Fitting a nanobody to a TetR/AcrR family regulator

An arginine on one of the target's helices has mixed company: the nanobody facing it offers both an aspartate and an arginine of its own. The target is a TetR/AcrR family transcriptional regulator from Alphaproteobacteria, and the binder is a 125-residue nanobody.

Target sequence: MDATLVAQLDIPGMRPAKQKRSRDLVAELMRAGLALLKDRDFDRLSIADLCAATNITVGSFYARFDGKEAYIRALQSGVVEEARRAMRRDYRADIAWPRGLAGFIEWIVGTSVAWNRRYEGLVRASLRQAGRDPAAWTPLRELGQERVALALPIALSLLGRPPVVGDEDAIRFAFQILSGTVNNMILINPGPFSIHDEATPRMLSRAMLKLIEG

Starting nanobody: QVQLQESGGGLVQPGGSLRLSCAASGLTIRDDAMGWFRQAPGKEREFVAMITPGFGYTDYADSVKGRFTISRDNGKNTVYLQMDSLKPEDTAVYYCAAAFGGPYFGNKPEYYDSWGQGTQVTVSS

Structure prediction before any mutation:
């Protein structure tokens, strides 16, 4: 999360940061909030705690944000934009993927699990908000849709055979299983595997590969 | 606060071995791409080795394949570079680097967000 990214955010209830000092302040607030969300629920995150963690006044917070809800939406947009930029950089057809489709899927799952571990608190807050307001999930839903759009042609090219009817749906649904399983692990953690188990990326990759390959 | 601290550098004869360590704090190395780069005097920083988050797939510069091994210990939050069959051209400052969610091919310095201070490796007869 950096000041250049902050300058591009357009969030209802967030005032534009036109000067470098204002952008740096907002970036620091956003990094601190992400850190606090690792250890606590959004409902228990106070603006006072956030300000204390950053040495930024409550007055300076309200100079940038109308309230806590605008702040969490800015966090979502910032994290989503960072992820979008990384996906566009990394999901490239010109990569000679070792072990073909298996290597590609294992890389996707590994990086997906790592991302969700890092932003687990924000993802949980977003899932809970979506239960009250489905529109709160839109930035994360669109990120997931873009991932599938980037990954689909690559996965098809790595099948080692001409694509047939049903291959696109199998690939799309494999990503739905990945996202749905990870979200359920974060929100409810029903077991037997959690997002934090070392086996989780292996098990998810195996399931996706079997679905795609038959 | 992310910090990467390299150690294990020193003077070694050609054909010798060294093991570099990179202790990390403020991040979980399991979830980051970790890399080793090196810089000889008057040259650009060059890729040596990297390990991906999660599965721990590795990649190496051609010049070190078969001689160097990157590894990590998640319990100690430490990345290692085992360097065997050292040559005078391996003489450089070696840097540990970390990238959140890192690319599959992490062979460019601009992909890495955090850097250590470096440790000197000198290979001379």
């Amino acid at each position: 999360m950096d000041a250049t990214l902050v300058a591009q955010l357009d969030i209802p209830g967030m005032r534009p940061a036109k000067q470098k000092r204002s952008r740096d302040l907002v970036a620091e607030l956003m990094r601190a909030g992400l850190a606090l969300l690792k250890d606590r629920d959004f409902d228990r995150l106070s603006i006072a705690d956030l300000c204390a963690a950053t040495n930024i006044t409550v007055g300076s917070f309200y100079a940038r944000f109308d309230g806590k809800e605008a702040y969490i939406r800015a966090l979502q947009s910032g994290v989503v934009e960072e992820a979008r930029r990384a996906m566009r950089r990394d999901y490239r057809a010109d990569i000679a993927w070792p072990r073909g489709l298996a290597g590609f899927i294992e890389w996707i799952v590994g990086t997906s699990v790592a991302w969700n571990r890092r932003y687990e608190g924000l993802v949980r807050a977003s899932l809970r908000q979506a239960g009250r307001d489905p529109a709160a999930w839109t930035p994360l839903r669109e990120l997931g849709q873009e991932r599938v759009a980037l990954a689909l042609p690559i996965a098809l090219s790595l099948l080692g055979r001409p694509p047939v009817v049903g291959d696109e749906d199998a690939i799309r649904f494999a990503f739905q299983i990945l996202s749905g399983t990870v979200n359920n692990m974060i929100l409810i953690n029903p077991g037997p595997f959690s997002i934090h188990d070392e086996a989780t990326p292996r098990m998810l990759s195996r399931a996706m590969l079997k679905l795609i390959e038959g | 606060q992310v910090q990467l601290q390299e150690s294990g550098g020193g003077l070694v004869q050609p054909g010798g071995s060294l093991r570099l360590s990179c202790a990390a704090s403020g991040l979980t190395i399991r979830d980051d791409a970790m890399g080793w780069f090196r810089q000889a005097p008057g040259k650009e920083r060059e890729f040596v080795a990297m390990i991906t988050p999660g599965f721990g797939y590795t990649d190496y510069a051609d010049s070190v394949k078969g001689r160097f091994t990157i590894s990590r210990d998640n319990g100690k939050n430490t990345v290692y570079l085992q360097m065997d069959s050292l040559k005078p051209e391996d003489t450089a400052v070696y840097y540990c680097a970390a990238a959140f969610g890192g690319p599959y091919f992490g062979n460019k310095p601009e992909y890495y967000d955090s850097w250590g201070q470096g440790t000197q490796v000198t290979v001379s007869s």

That arginine is target R117, and its neighbours are binder D31 and R30 in CDR1, the first binding loop. CDR2 lies near target E106, while CDR3 reaches target W97, W107 and W115. Numbering is sequential along each chain, with no antibody scheme. All structures and binding effects here come from computation rather than measurement.

Problem: What is the predicted binding consequence of P103R with Y111E, both in CDR3?

Solution: Essentially unaltered binding, so the starting design stays. Binder R103 rests against target R89, which the proline only grazed, but brings like charges together. E111 loses the tyrosine's contact with R89. Gains and losses may cancel.

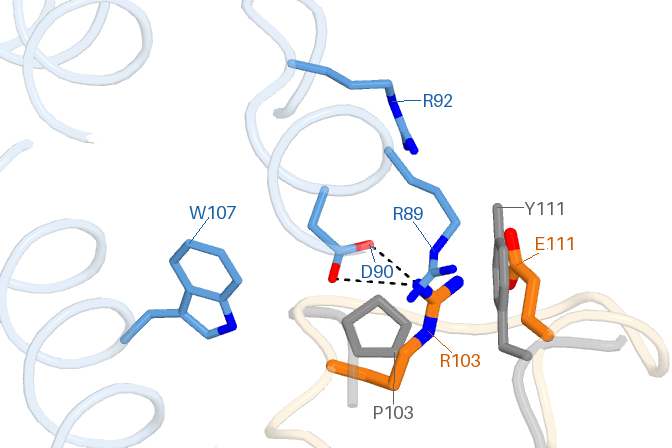
P103R and Y111E near target R89, D90, R92 and W107, with old side chains gray, new ones orange and target residues blue. Only one of the repeated predictions is pictured each time, with dashes for its possible hydrogen bonds; the text counts only contacts that most of the models share.

Problem: The claim is that R30I, in CDR1, makes a better binder. Agree or disagree?

Solution: Disagree; it is predicted to bind far worse. Binder R30 sits near the like charge of target R117, yet with isoleucine the nanobody cannot be placed reliably. A greasy, branched side chain may suit this charged spot poorly.

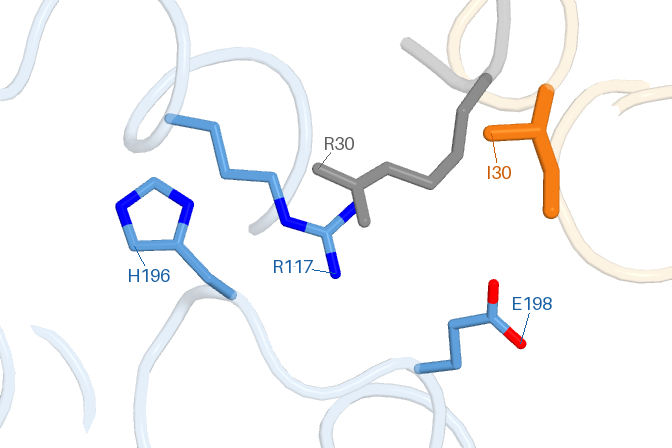
R30I near target R117, H196 and E198.

Problem: What is the expected affinity change for Y104F, in CDR3?

Solution: An increase, making this the best design so far. Phenylalanine keeps the tyrosine's contacts with target W97, P98 and W107 and adds I95. This hydrophobic patch probably prefers a side chain without a hydroxyl.

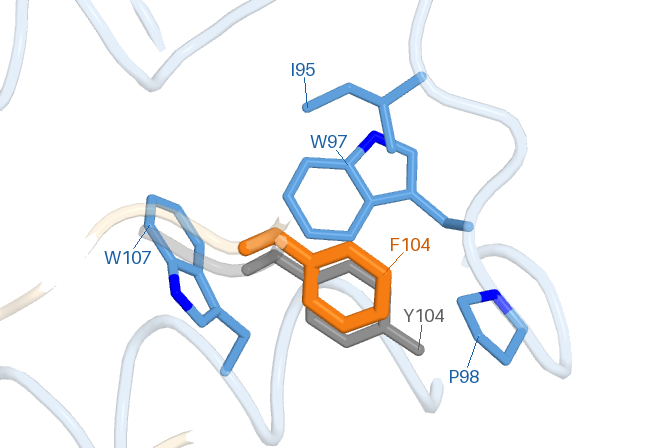
Y104F among target I95, W97, P98 and W107.

Problem: What does Y57R, in CDR2, do to predicted binding?

Solution: It greatly reduces it, leaving no dependable model of the complex. Binder Y57 lies against target P98 and hydrogen-bonds to R99 and E106. Arginine removes the ring and may be repelled by target R99.

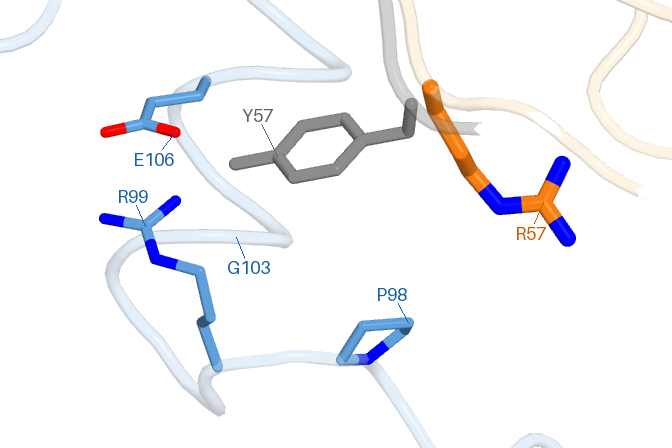
Y57R near target P98, R99 and E106.

Problem: Is the G101L mutant, changed in CDR3, a better binder?

Solution: Yes, it is predicted to bind far better and becomes the best design so far. Glycine only brushed target D90 and T111. Leucine settles against target E82 and W115, plausibly filling vacant space, and makes a backbone hydrogen bond to R89. Elsewhere, binder R30 gains a hydrogen bond to the backbone of target H196.

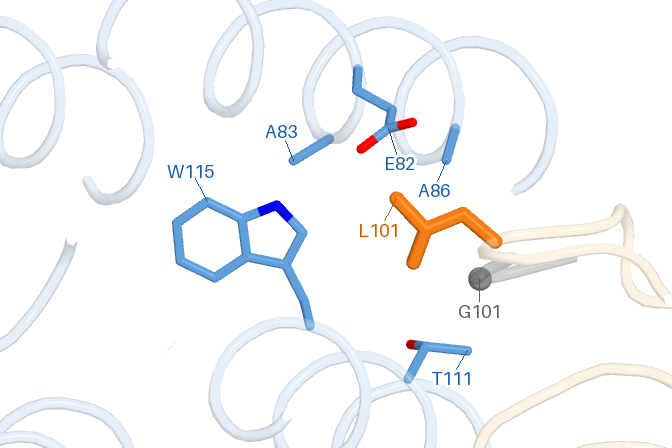
G101L beside target E82, A86, T111 and W115.

Problem: How is affinity expected to change with F100V, also in CDR3?

Solution: It falls steeply. Binder F100 spans target E82, A114, W115, R118 and Y119, whereas valine offers only a backbone hydrogen bond to R118. The nanobody shifts, gaining some contacts but losing others, including that of binder L101 with target E82. Valine seems too small to replace the ring.

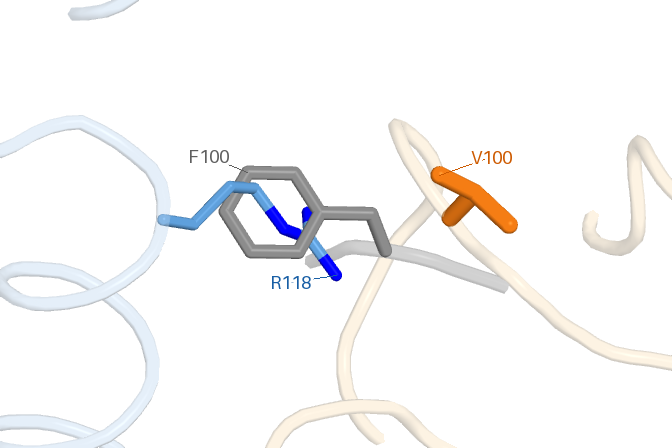
F100V near target R118, with the old binder laid onto the new pose.

Problem: With L101 now in the binder, what is the modelled consequence of Y57R?

Solution: Reduced binding. Arginine only skims target P98 and loses the tyrosine's hydrogen bonds to R99 and E106. Despite its charge, it forms no salt bridge with E106, and the tyrosine stays.

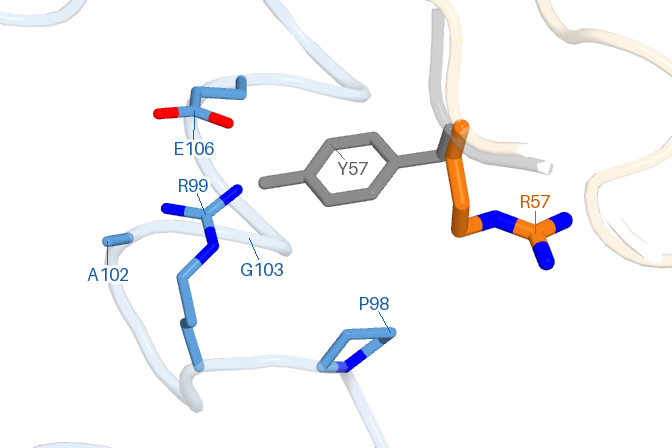
Y57R beside target P98, R99, A102 and E106.

Problem: The claim is that D31W, in CDR1, improves on the best design so far. Agree or disagree?

Solution: Disagree; computed binding is far worse, with no trustworthy placement of the nanobody. Binder D31 touches target A114 and forms a salt bridge with R117. Tryptophan removes the charge and adds bulk, and either could be responsible.

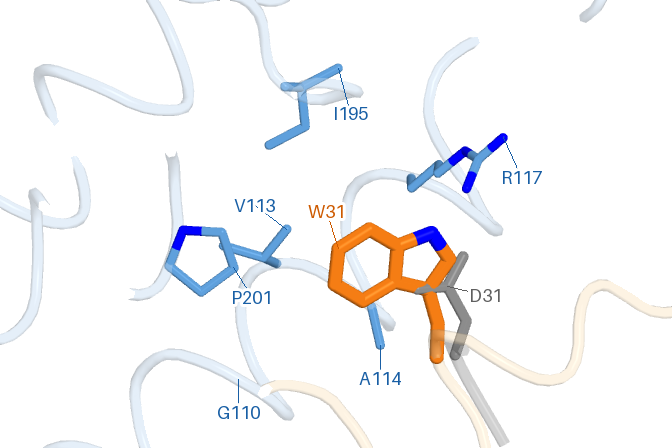
D31W near target G110, A114, R117 and P201.

Problem: What affinity change is expected for F104M, in CDR3?

Solution: None to speak of, so phenylalanine stays. Both side chains lie against target W97, P98 and W107, suggesting that this patch wants hydrophobic bulk and does not insist on a ring.

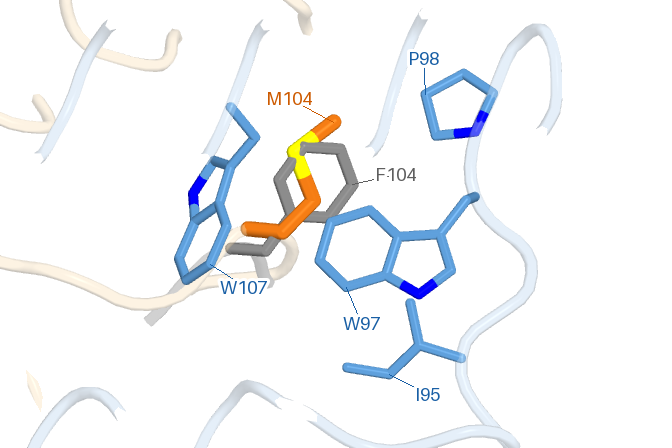
F104M among target I95, W97, P98 and W107.

Problem: How does D31S, in CDR1, affect predicted binding?

Solution: It sharply reduces it, and the binding arrangement becomes uncertain. Serine is small and polar but cannot form the salt bridge with target R117. Since both a small and a large replacement fare badly, the lost negative charge is the likely common cause.

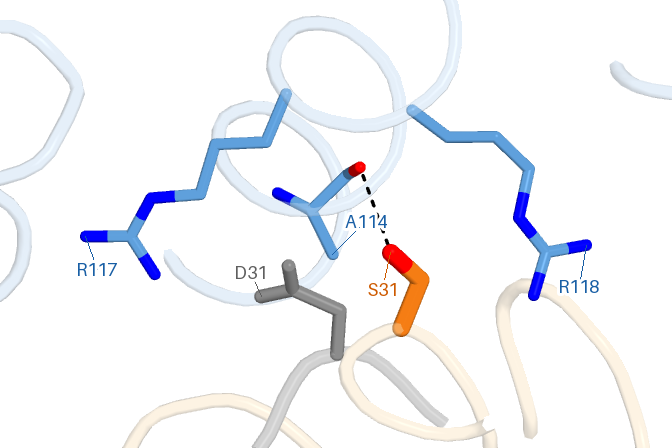
D31S near target A114, R117 and R118.

Problem: Do G54N in CDR2 and F105N in CDR3 together make a better binder?

Solution: Yes, the mutant is predicted to bind better, and both replacements carry forward. Where glycine had no lasting contact, binder N54 nestles against target G110 and P201 and hydrogen-bonds to R117 and the G110 backbone. Binder F55 also gains target V109, while N105 gives up most of the phenylalanine's contact with target I95. The contacts point toward N54, but neither replacement is tested alone, so the credit stays with the pair.

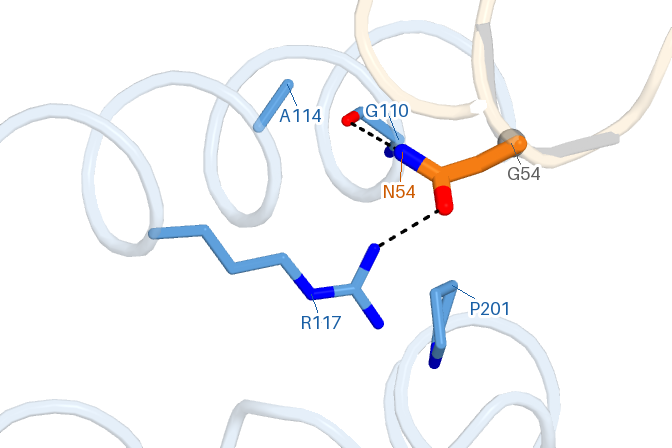
G54N beside target G110, A114, R117 and P201.

Problem: What is the expected affinity change for R30Q in CDR1 with Y57H in CDR2?

Solution: Next to none, and neither is kept. By now binder R30 leans on target R117, hydrogen-bonds to the H196 backbone and forms a salt bridge with E198; glutamine merely grazes R117 and E198. Histidine keeps a ring against target P98 but loses the hydrogen bonds to R99 and E106. Given the arginine results at position 57, the ring may matter more than those bonds.

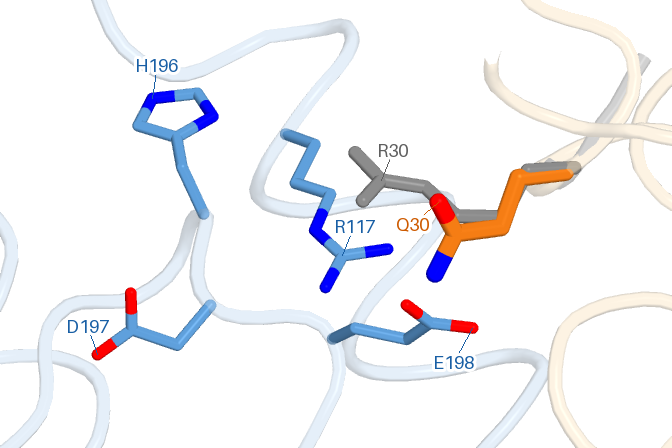
R30Q near target R117, H196, D197 and E198.

Problem: What is the computed binding consequence of R30Q alone?

Solution: Practically unaltered binding, so arginine stays. Glutamine again makes only glancing contact, while binder D31 gains close contact with target R117. The salt bridge to target E198 looks dispensable. Position 30 may simply favor polar side chains, although isoleucine was tried in an earlier design.

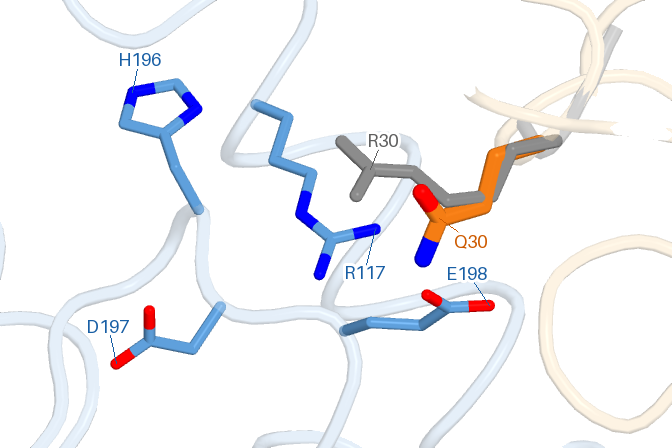
R30Q alone, beside target R117, H196, D197 and E198.

Problem: The claim is that P103V, in CDR3, makes a better binder. Agree or disagree?

Solution: Disagree; it is predicted to bind far worse. Valine still meets target R89, and binder Y111 joins it there, but binder L101 loses its backbone hydrogen bond to R89. Binder F55 and F100 also lose target V109 and A114, respectively. Arginine was tolerated here in the earlier double mutant, so valine's branching close to the backbone may be what disturbs the loop.

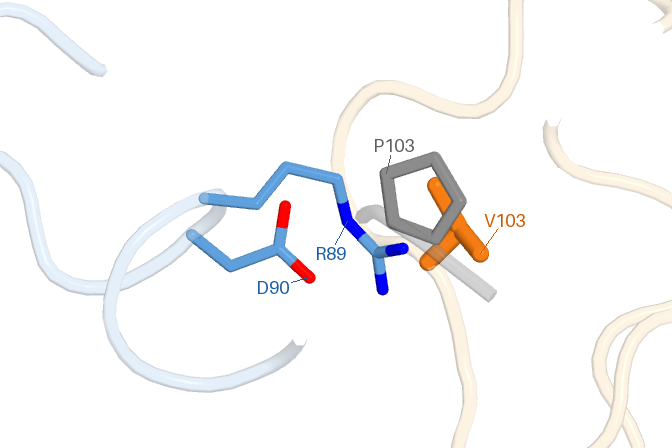
P103V near target R89 and D90.

Problem: What affinity change is expected for G102Y, in CDR3?

Solution: A large decrease. Glycine's backbone hydrogen bond to target R89 gives way to one with W107, and the tyrosine lies against W107 and T111. Binder Y57 gains contact with target R99, but binder R30, N54 and F55 lose contacts with target E198, G110 and V109, respectively. Making room for the ring may strain the rest of the interface.

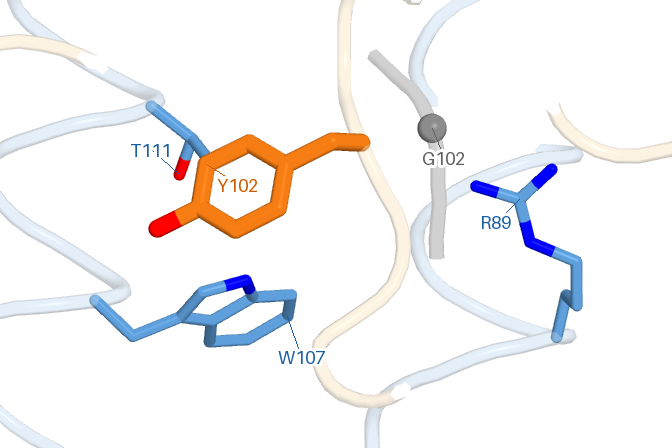
G102Y beside target R89, W107 and T111.

The best design overall carries G54N, G101L, Y104F and F105N. It is predicted to bind far better than the start, and its interface is modelled with confidence.

Final nanobody: QVQLQESGGGLVQPGGSLRLSCAASGLTIRDDAMGWFRQAPGKEREFVAMITPNFGYTDYADSVKGRFTISRDNGKNTVYLQMDSLKPEDTAVYYCAAAFLGPFNGNKPEYYDSWGQGTQVTVSS

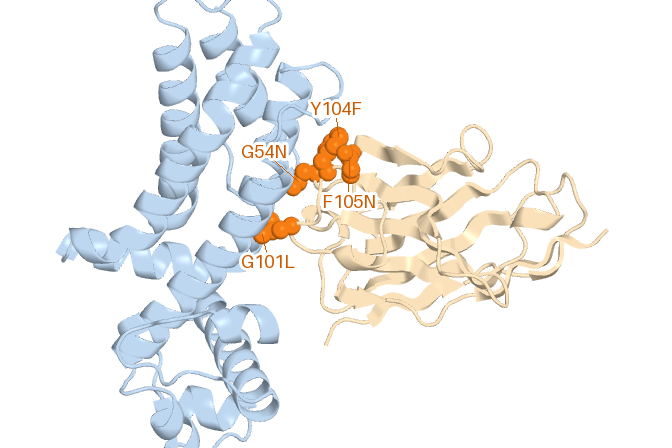
The whole final complex, with the target pale blue, the binder pale orange and side chains that differ from the start as orange spheres.

What does this target want? In CDR3, the predictions favor hydrophobic side chains: a large ring at binder position 100 against target W115, R118 and Y119, leucine at 101 against target E82, A86 and W115, and phenylalanine or methionine at 104 against target W97, P98 and W107. Between them, binder G102 and P103 lie along target R89.

In the other loops, the predictions favor a negative charge at binder position 31 facing target R117, and a ring at 57 beside target P98. Binder N54, favored together with N105, adds hydrogen bonds, and position 30 accepts arginine or glutamine. Binder D32 pairs with target R118, and binder F55 covers the surface around target G110 and P201, though neither is varied.

The predictions argue against removing the binder's charge at 31, shrinking the ring at 100, or adding bulk at 102. They also disfavor isoleucine at 30, arginine at 57 and valine at 103.